# Mutating a minibinder against a polyketide cyclase

The target is a polyketide cyclase from Actinomycetes. Its binding site combines a helical stretch rich in aromatic residues and methionines with neighboring strands and loops.

Target sequence: MINYESSTYIARPAEEVFAYVADVRNDQHWHKDVKSATVTKGDGQLAVGTVFDVKGMVSGTEEIIAYEAPHKVVLRGGEMGKIVPTDIRTIEPVDGGVRFTRHIDIDADGFMGWMTNRMLGWATKRNAQFVENLKQVLERG

Starting 63-residue minibinder: SLKKKLIKKLKKEAKKLTKEPREIALKVKNEFEGLPDSIVGVKSDDDVDEKVAAFKSLFRTLA

In silico complex, binder last:
Amino acid sequence: MINYESSTYIARPAEEVFAYVADVRNDQHWHKDVKSATVTKGDGQLAVGTVFDVKGMVSGTEEIIAYEAPHKVVLRGGEMGKIVPTDIRTIEPVDGGVRFTRHIDIDADGFMGWMTNRMLGWATKRNAQFVENLKQVLERG
Amino acid sequence: SLKKKLIKKLKKEAKKLTKEPREIALKVKNEFEGLPDSIVGVKSDDDVDEKVAAFKSLFRTLA
Repeated sequence: MINYESSTYIARPAEEVFAYVADVRNDQHWHKDVKSATVTKGDGQLAVGTVFDVKGMVSGTEEIIAYEAPHKVVLRGGEMGKIVPTDIRTIEPVDGGVRFTRHIDIDADGFMGWMTNRMLGWATKRNAQFVENLKQVLERG
Repeated sequence: SLKKKLIKKLKKEAKKLTKEPREIALKVKNEFEGLPDSIVGVKSDDDVDEKVAAFKSLFRTLA
């Protein structure tokens, strides 16, 4: 299992941060490679089993596979060929706000695993940019 | 050789990317090119095709 993560402090209540990041339709506002997302399975009440159709540089589906408000949501990606990423978004209370962490697990081996390992620095840097964007969006609003 | 064929194809795919991912893709290609064949070999034309497809998919995934 190959993974990377980035964290930031967000000066907002856990419930506010969670409601925002659990709704993948908001990803376009902080993840620059996402252009839009729509719910294709489920309704306006997010839960395990909710599926989003995501458009952008990486197009495909994301499914909520764990929903633990206000602390944790887990999204499993599909339709990315032989890679199945798991996006784990966690919220820990800290003084005056929360620590938000976006942790990505990638199940890859062989040539795929080797290439993923070579790119981890770049992937971590991009993830840190996205997480910082999220902080800016939430703290302005 | 099959490795040489693969390297040429990876370079071609990397050049289709915009500047930042292109630089990373070329760096990864150079690192692969520098590995001894005894560590990572290319076994067939089908293996070349699989590795090229994996390379393309990975840059789409890690965004």

At the outset, the binder's second helix lies against target Phe111, Trp114, Arg118 and Trp122, while its third meets Met112, Met115, Met119 and the loop spanning Met80 to Ile83. Every structure and outcome here is computed, not measured. Each variant is built from and compared with the working design, meaning the best so far.

## A54S

Following A54S, the complex shows essentially unchanged predicted binding. Binder Ala54, in the third helix, rests against target Met112. Serine keeps that contact, but its hydroxyl gains no partner on the target.

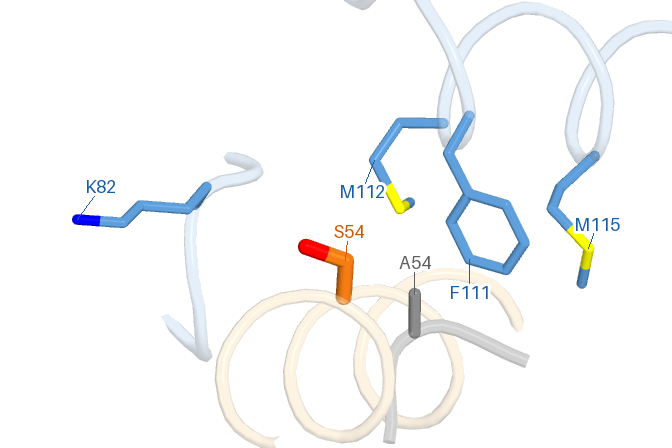
A54S near target Lys82 and Met112, with the old side chain gray, the new one orange and target residues blue. Each close-up shows one of several predicted models, with close polar atoms joined by dashes; the description keeps to bonds found in a majority of the models.

## S57Q

Computed ranking places S57Q level with the working design. Binder Ser57, also in the third helix, hydrogen-bonds to the backbone of target Met80. Glutamine gives up that bond and only grazes Met80, Lys82 and Ile83, so the bond seems dispensable.

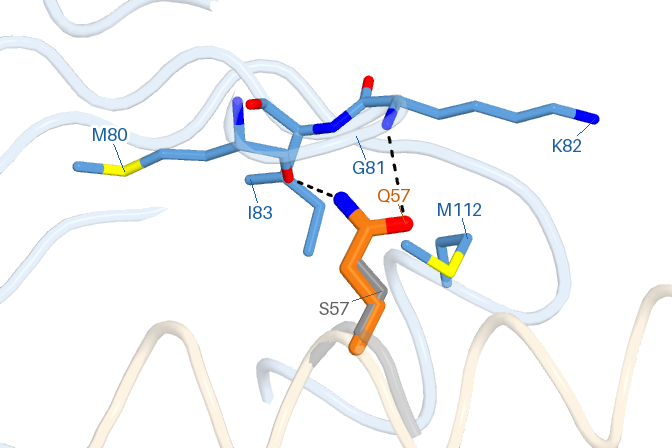
S57Q beside target Met80, Lys82 and Ile83.

## R60L

For this binder, R60L is predicted to be neutral. Third-helix Arg60 hardly reaches target Val58, and leucine only brushes Met57 and Val58, probably burying little surface. The backbone of binder Leu62 gains a hydrogen bond to target Tyr4, without evident benefit.

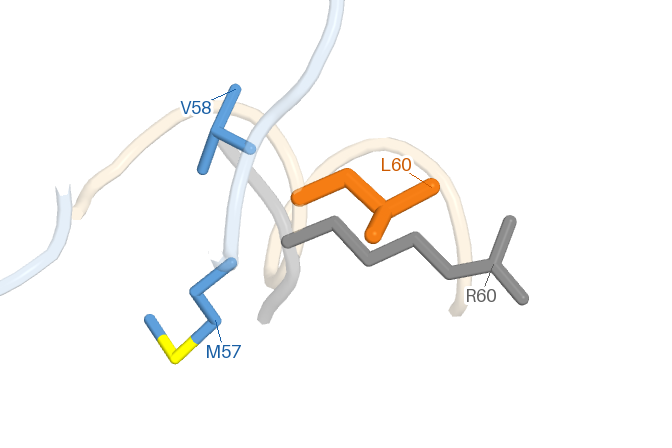
R60L with target Met57 and Val58.

## L58Y

In models of the complex, the L58Y variant binds about as favorably as the working design. Third-helix Leu58 sits among target Ile83, Met112, Met115, Thr116 and Met119. Tyrosine trades Ile83 for Ile106, and the flexible methionines plausibly make room for its ring. Binder Ile24 replaces Leu62 against target Met119, and binder Arg60 pairs with target Glu62.

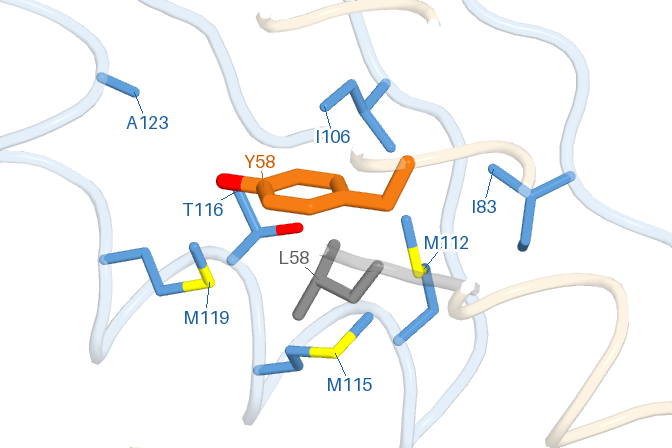
L58Y among target Ile83, Ile106, Met115 and Met119.

## E20I and P21F

Following E20I and P21F, predicted binding is impaired. In the second helix, binder Glu20 hydrogen-bonds to target Trp122 and forms a salt bridge with Arg126, while binder Pro21 skims Trp122. The variant cannot be placed reliably, so the lost charge and added bulk are only possible causes.

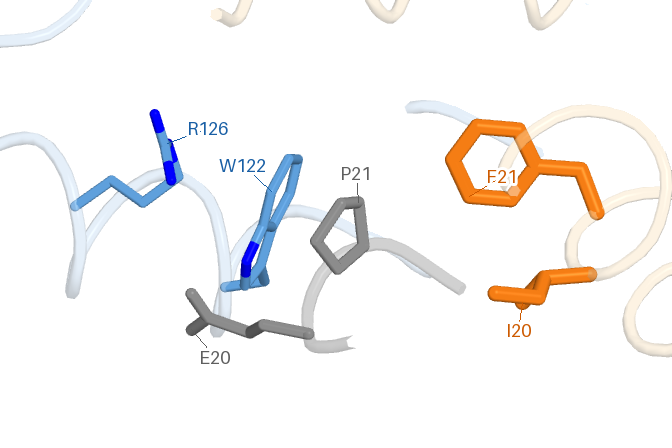
E20I and P21F, laid onto the earlier design's pose, near target Trp122 and Arg126.

## S57F

S57F ranks alongside the working design in the predictions. Phenylalanine exchanges serine's bond to the target backbone for packing against Met80, Ile83 and Pro85. The hydrophobic contact may simply make up for the polar one.

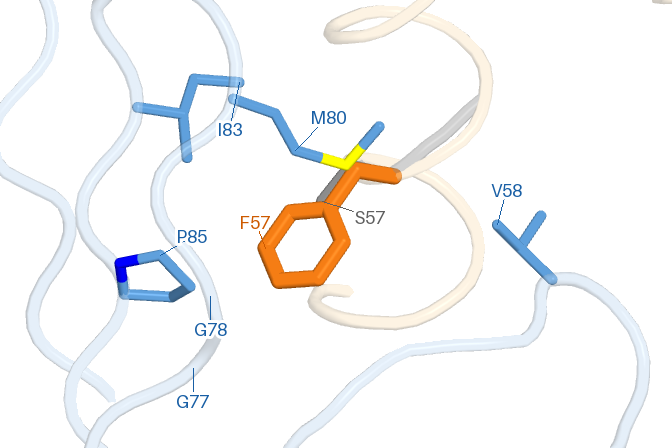
S57F near target Met80, Ile83 and Pro85, with the old binder laid onto the new pose.

## R60Y

R60Y is expected to neither help nor hinder binding. Where arginine grazes target Val58, tyrosine grazes Met57 and Val58, much as leucine does. Binder Glu20 loses its hydrogen bond to target Trp122 at no apparent cost.

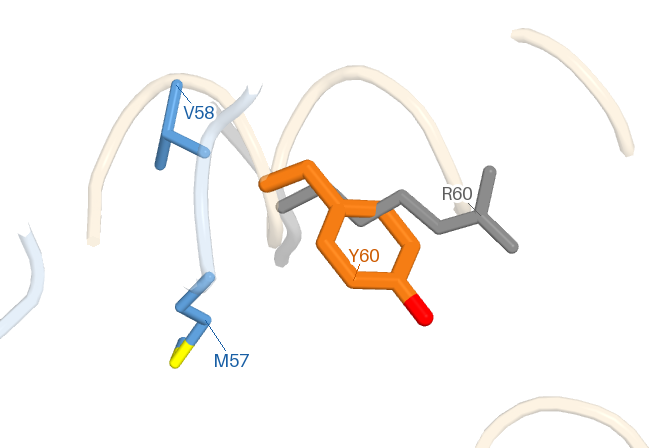
R60Y beside target Met57 and Val58.

## P21W and K51V

When modelled, the variant with P21W and K51V binds about as well as the working design. Unlike proline, binder Trp21 reaches widely, touching target Asp33, Met57, Met119 and Trp122 and hydrogen-bonding to Asp33. Third-helix Val51 keeps lysine's contact with target Phe111. Binder Glu50 gains a salt bridge to target Lys82, but losses at target Trp114 and Trp122 may offset the additions.

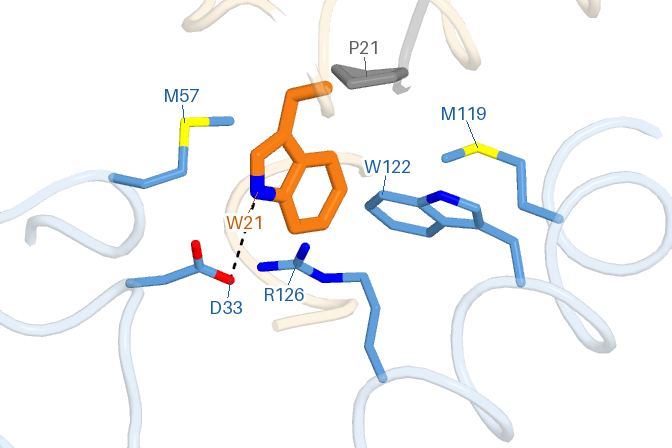
P21W with target Asp33, Met57, Met119 and Trp122.

## L62F

Following L62F, computed binding stays about the same. Binder Leu62, at the end of the third helix, contacts target Tyr4, Ile106 and Met119. Phenylalanine adds Trp122 and Ala123, suggesting room for a ring but little need for one.

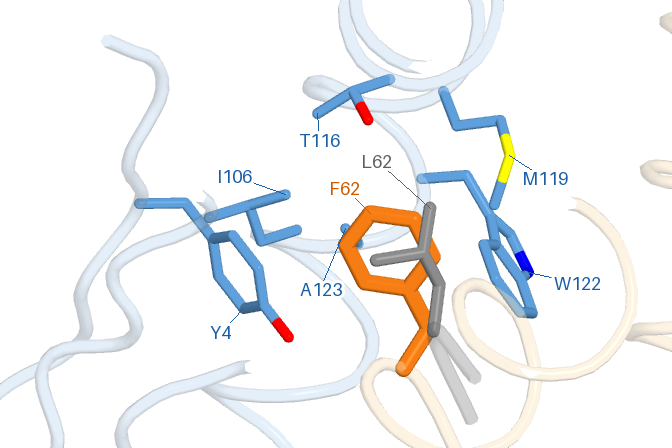
L62F among target Tyr4, Ile106, Met119, Trp122 and Ala123.

## S57E

The predictions put S57E on a par with the working design. Glutamate lies against target Met80 without serine's hydrogen bond, while binder Glu50 pairs with target Lys82. In this background, binder position 57 appears to tolerate amide, aromatic and acidic side chains alike.

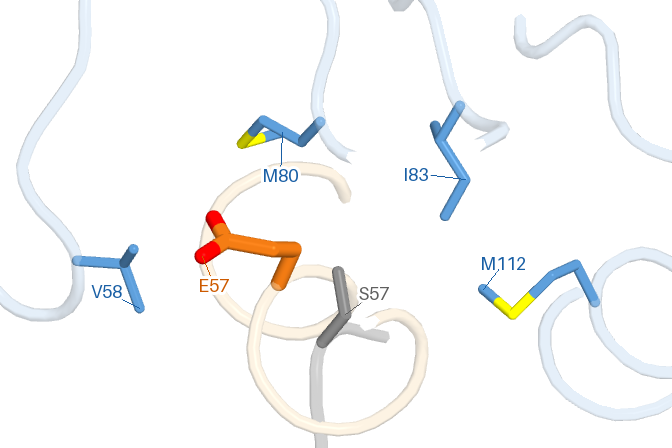
S57E near target Met80 and Ile83.

## I24F and A63R

For this binder, I24F with A63R is predicted to hinder binding. Second-helix Ile24 leans on target Trp122, and the binder's terminal Ala63 meets target Asp33 and Met57. Both replacements are larger and could crowd the interface, but without a dependable pose or separate variants, neither can be singled out.

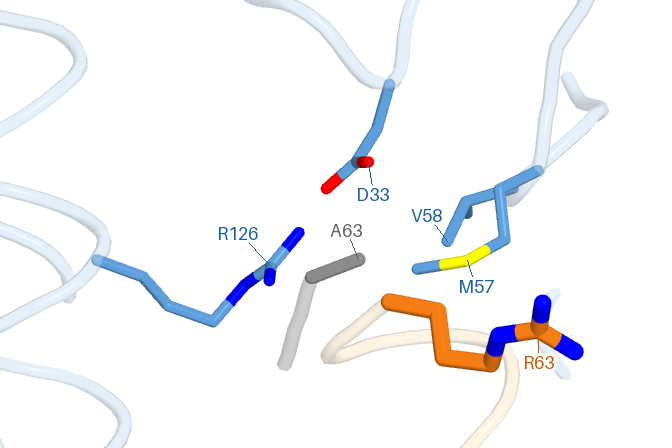
A63R, laid onto the earlier design's pose, near target Asp33 and Met57.

## L58K and R60F

In the models, the variant carrying L58K and R60F binds less favorably than the working design. No trustworthy pose emerges. Binder position 60 tolerates leucine and tyrosine, so a charge in Leu58's largely hydrophobic pocket is the likelier problem, although the pair does not isolate it.

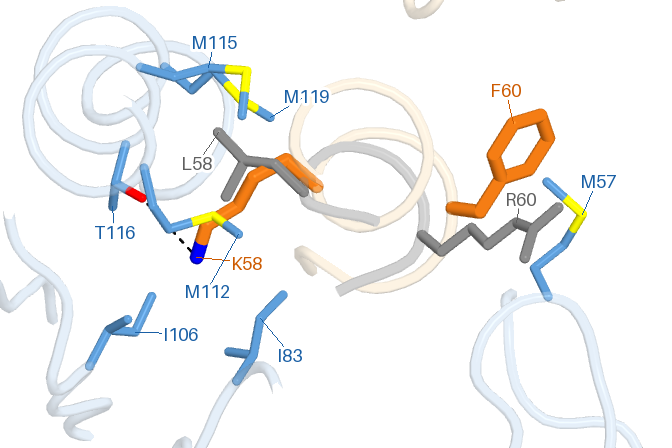
L58K and R60F with target Met57, Ile83, Met115 and Met119.

## L35E

Following L35E, predicted binding is little changed. Binder Leu35, in the loop after the second helix, touches target Trp114. Glutamate retains that contact and adds a salt bridge to Arg118, perhaps only repaying the cost of shedding water. The starting sequence is still the working design.

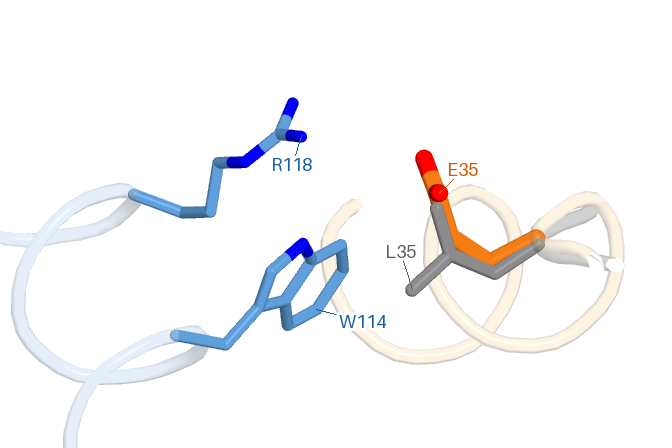
L35E near target Trp114 and Arg118, with the old binder laid onto the new pose.

## F32A and S57Q

Computed ranking places F32A with S57Q above the working design, and both mutations are carried forward. Second-helix Ala32 still touches target Phe111 and Trp114, while binder Gln57 rests against target Met80 in place of serine's hydrogen bond. Binder Leu6 and Val40 now reach Phe111, though Val28 leaves Trp114.

Since S57Q alone is neutral, F32A appears to matter, either by itself or with the glutamine. Removing a bulky ring may let the binder settle around the target's aromatic residues.

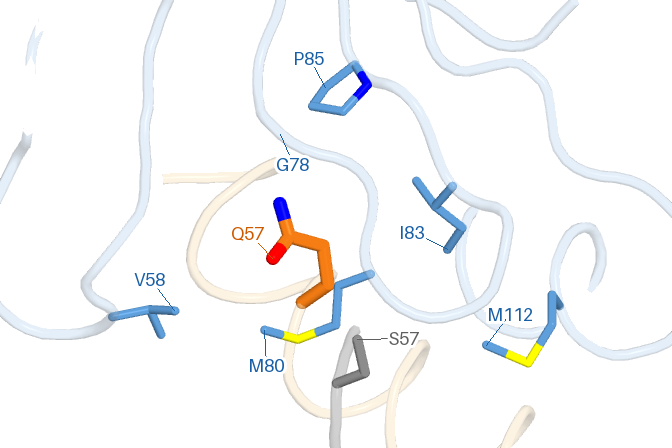
S57Q beside target Gly78, Met80, Ile83 and Pro85.

## E31Y and L58W

Together, E31Y and L58W are predicted to hinder binding severely. In the working design, second-helix Glu31 lies against target Trp114 and pairs with Arg118, while binder Leu58 contacts target Ile83, Met115, Thr116 and Met119. Tyrosine removes the charge and tryptophan may overfill the pocket, but the variant's placement is too uncertain to confirm either explanation.

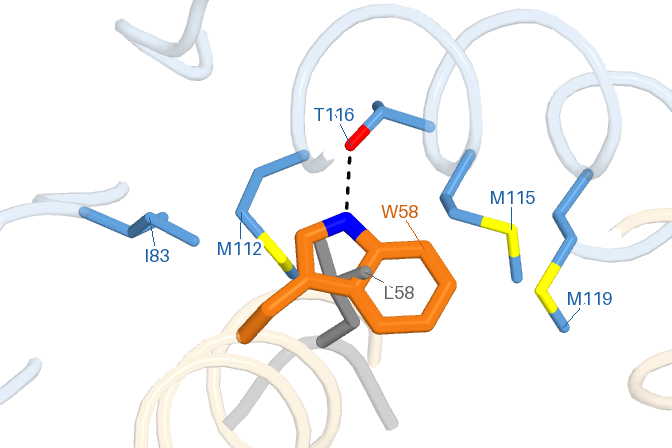
L58W among target Ile83, Met115, Thr116 and Met119.

## A54S alongside Ala32 and Gln57

In models of the complex, this A54S variant binds far more favorably than the working design, and the mutation is kept. Serine preserves alanine's contact with target Met112, adds Ile83 and hydrogen-bonds to the backbone of Lys82. Farther away, binder Leu17 and Thr18 reach target Met57.

The same mutation is neutral in the starting sequence. The intervening changes plausibly position the hydroxyl for a hydrogen bond, which demands the proper distance and angle.

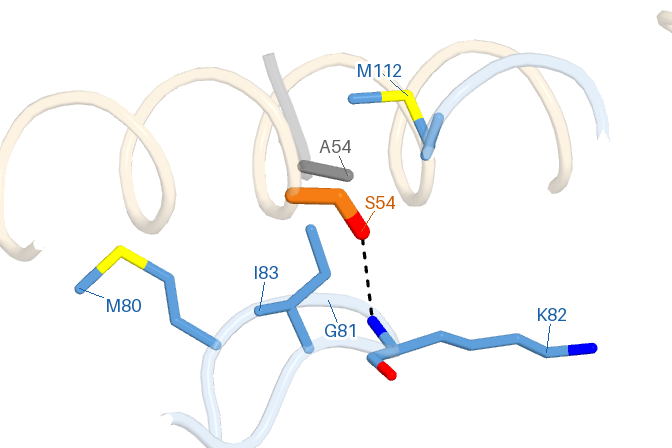
A54S with target Lys82, Ile83 and Met112.

## E31L

Following E31L, predicted binding is greatly impaired. Leucine contacts target Trp114, Met115 and Arg118 but cannot reproduce glutamate's salt bridge to Arg118. This single mutation suggests that the charge pair is worth much more here than extra hydrophobic contact.

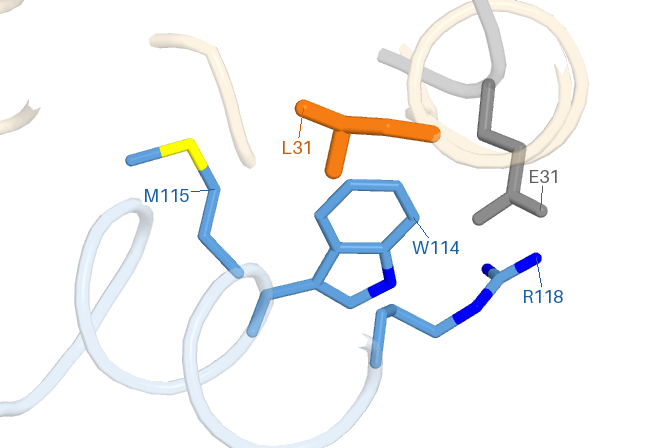
E31L beside target Trp114, Met115 and Arg118.

## L17A and A32L

The predictions put L17A with A32L far below the working design. Shortening binder loop residue Leu17 removes its contact with target Met57, and neighboring Thr18 lets go too. Binder Leu32 touches target Phe111 and Trp114 as alanine does, but binder Leu35 loses Phe111. A loosened loop, renewed bulk at position 32 or both could be responsible.

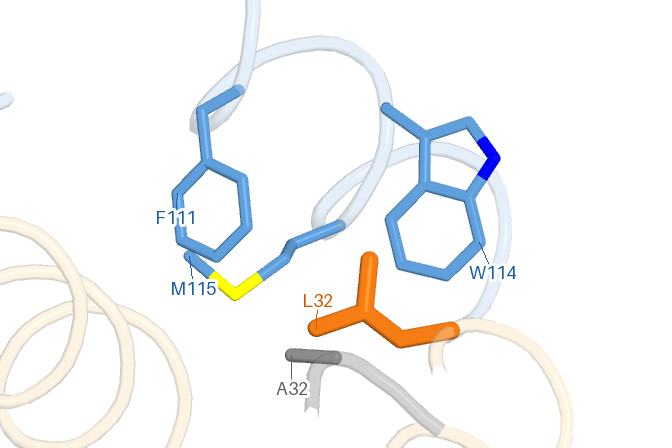
A32L near target Phe111, Trp114 and Met115.

## F59M

For this binder, F59M is predicted to help binding, and it is retained. In the third helix, methionine meets the same target residues as phenylalanine, Met119 and Trp122, so the local contacts do not explain the gain. Its flexibility may permit a wider adjustment: binder Leu10 reaches target Phe111 and Met115, and binder Thr18 reaches target Asp33, although binder Ile24 and Leu58 lose some methionine contacts.

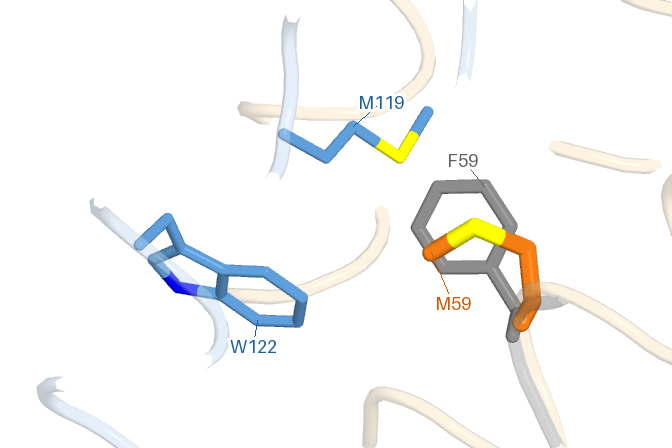
F59M with target Met119 and Trp122.

## F32A, A54S, S57Q and F59M combined

The best design overall carries these four mutations. Its predicted binding ranks far above that of the start, and its interface is modelled with confidence.

Final sequence: SLKKKLIKKLKKEAKKLTKEPREIALKVKNEAEGLPDSIVGVKSDDDVDEKVASFKQLMRTLA

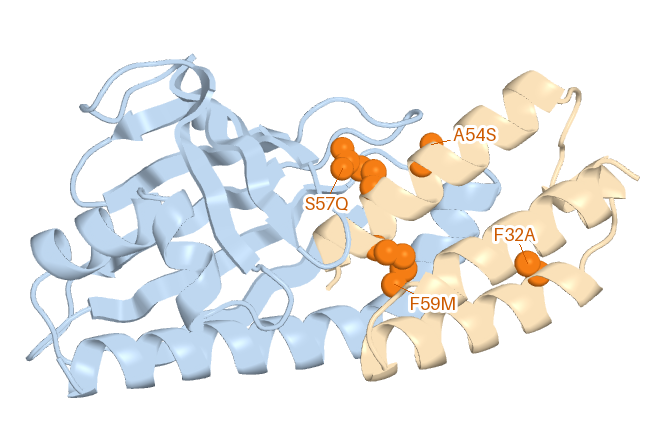
The final complex, with the target pale blue, the binder pale orange and side chains that differ from the start as orange spheres.

## What this target wants from a binder

The predictions favor a hydrophobic face over the target's helical stretch. Binder Phe55, Leu58, Met59 and Leu62 together cover target Met115 and Met119, with methionine preferred to phenylalanine at position 59. Near target Phe111 and Trp114, the favored arrangement is a small residue at binder position 32, supported by Leu6, Leu10, Leu35 and Val40.

Around that face, the models favor well-placed polar groups. The clearest cases are binder Glu31, paired with target Arg118, and binder Ser54, which bonds to the backbone of target Lys82 once Ala32 and Gln57 are present. In the final model, Gln57 also bonds to the target backbone at Gly78 and Ile83, while binder Glu20, Glu50 and Arg60 pair with target Arg126, Lys82 and Glu62, respectively.

The predictions argue most directly against losing the acid at binder position 31. Paired mutations add less certain warnings against lysine or tryptophan at 58, removing the charge at 20, trimming Leu17, and adding bulk at 24, 32 or 63. Aromatic rings at 57, 60 or 62, tried singly in the starting design, bring no predicted gain.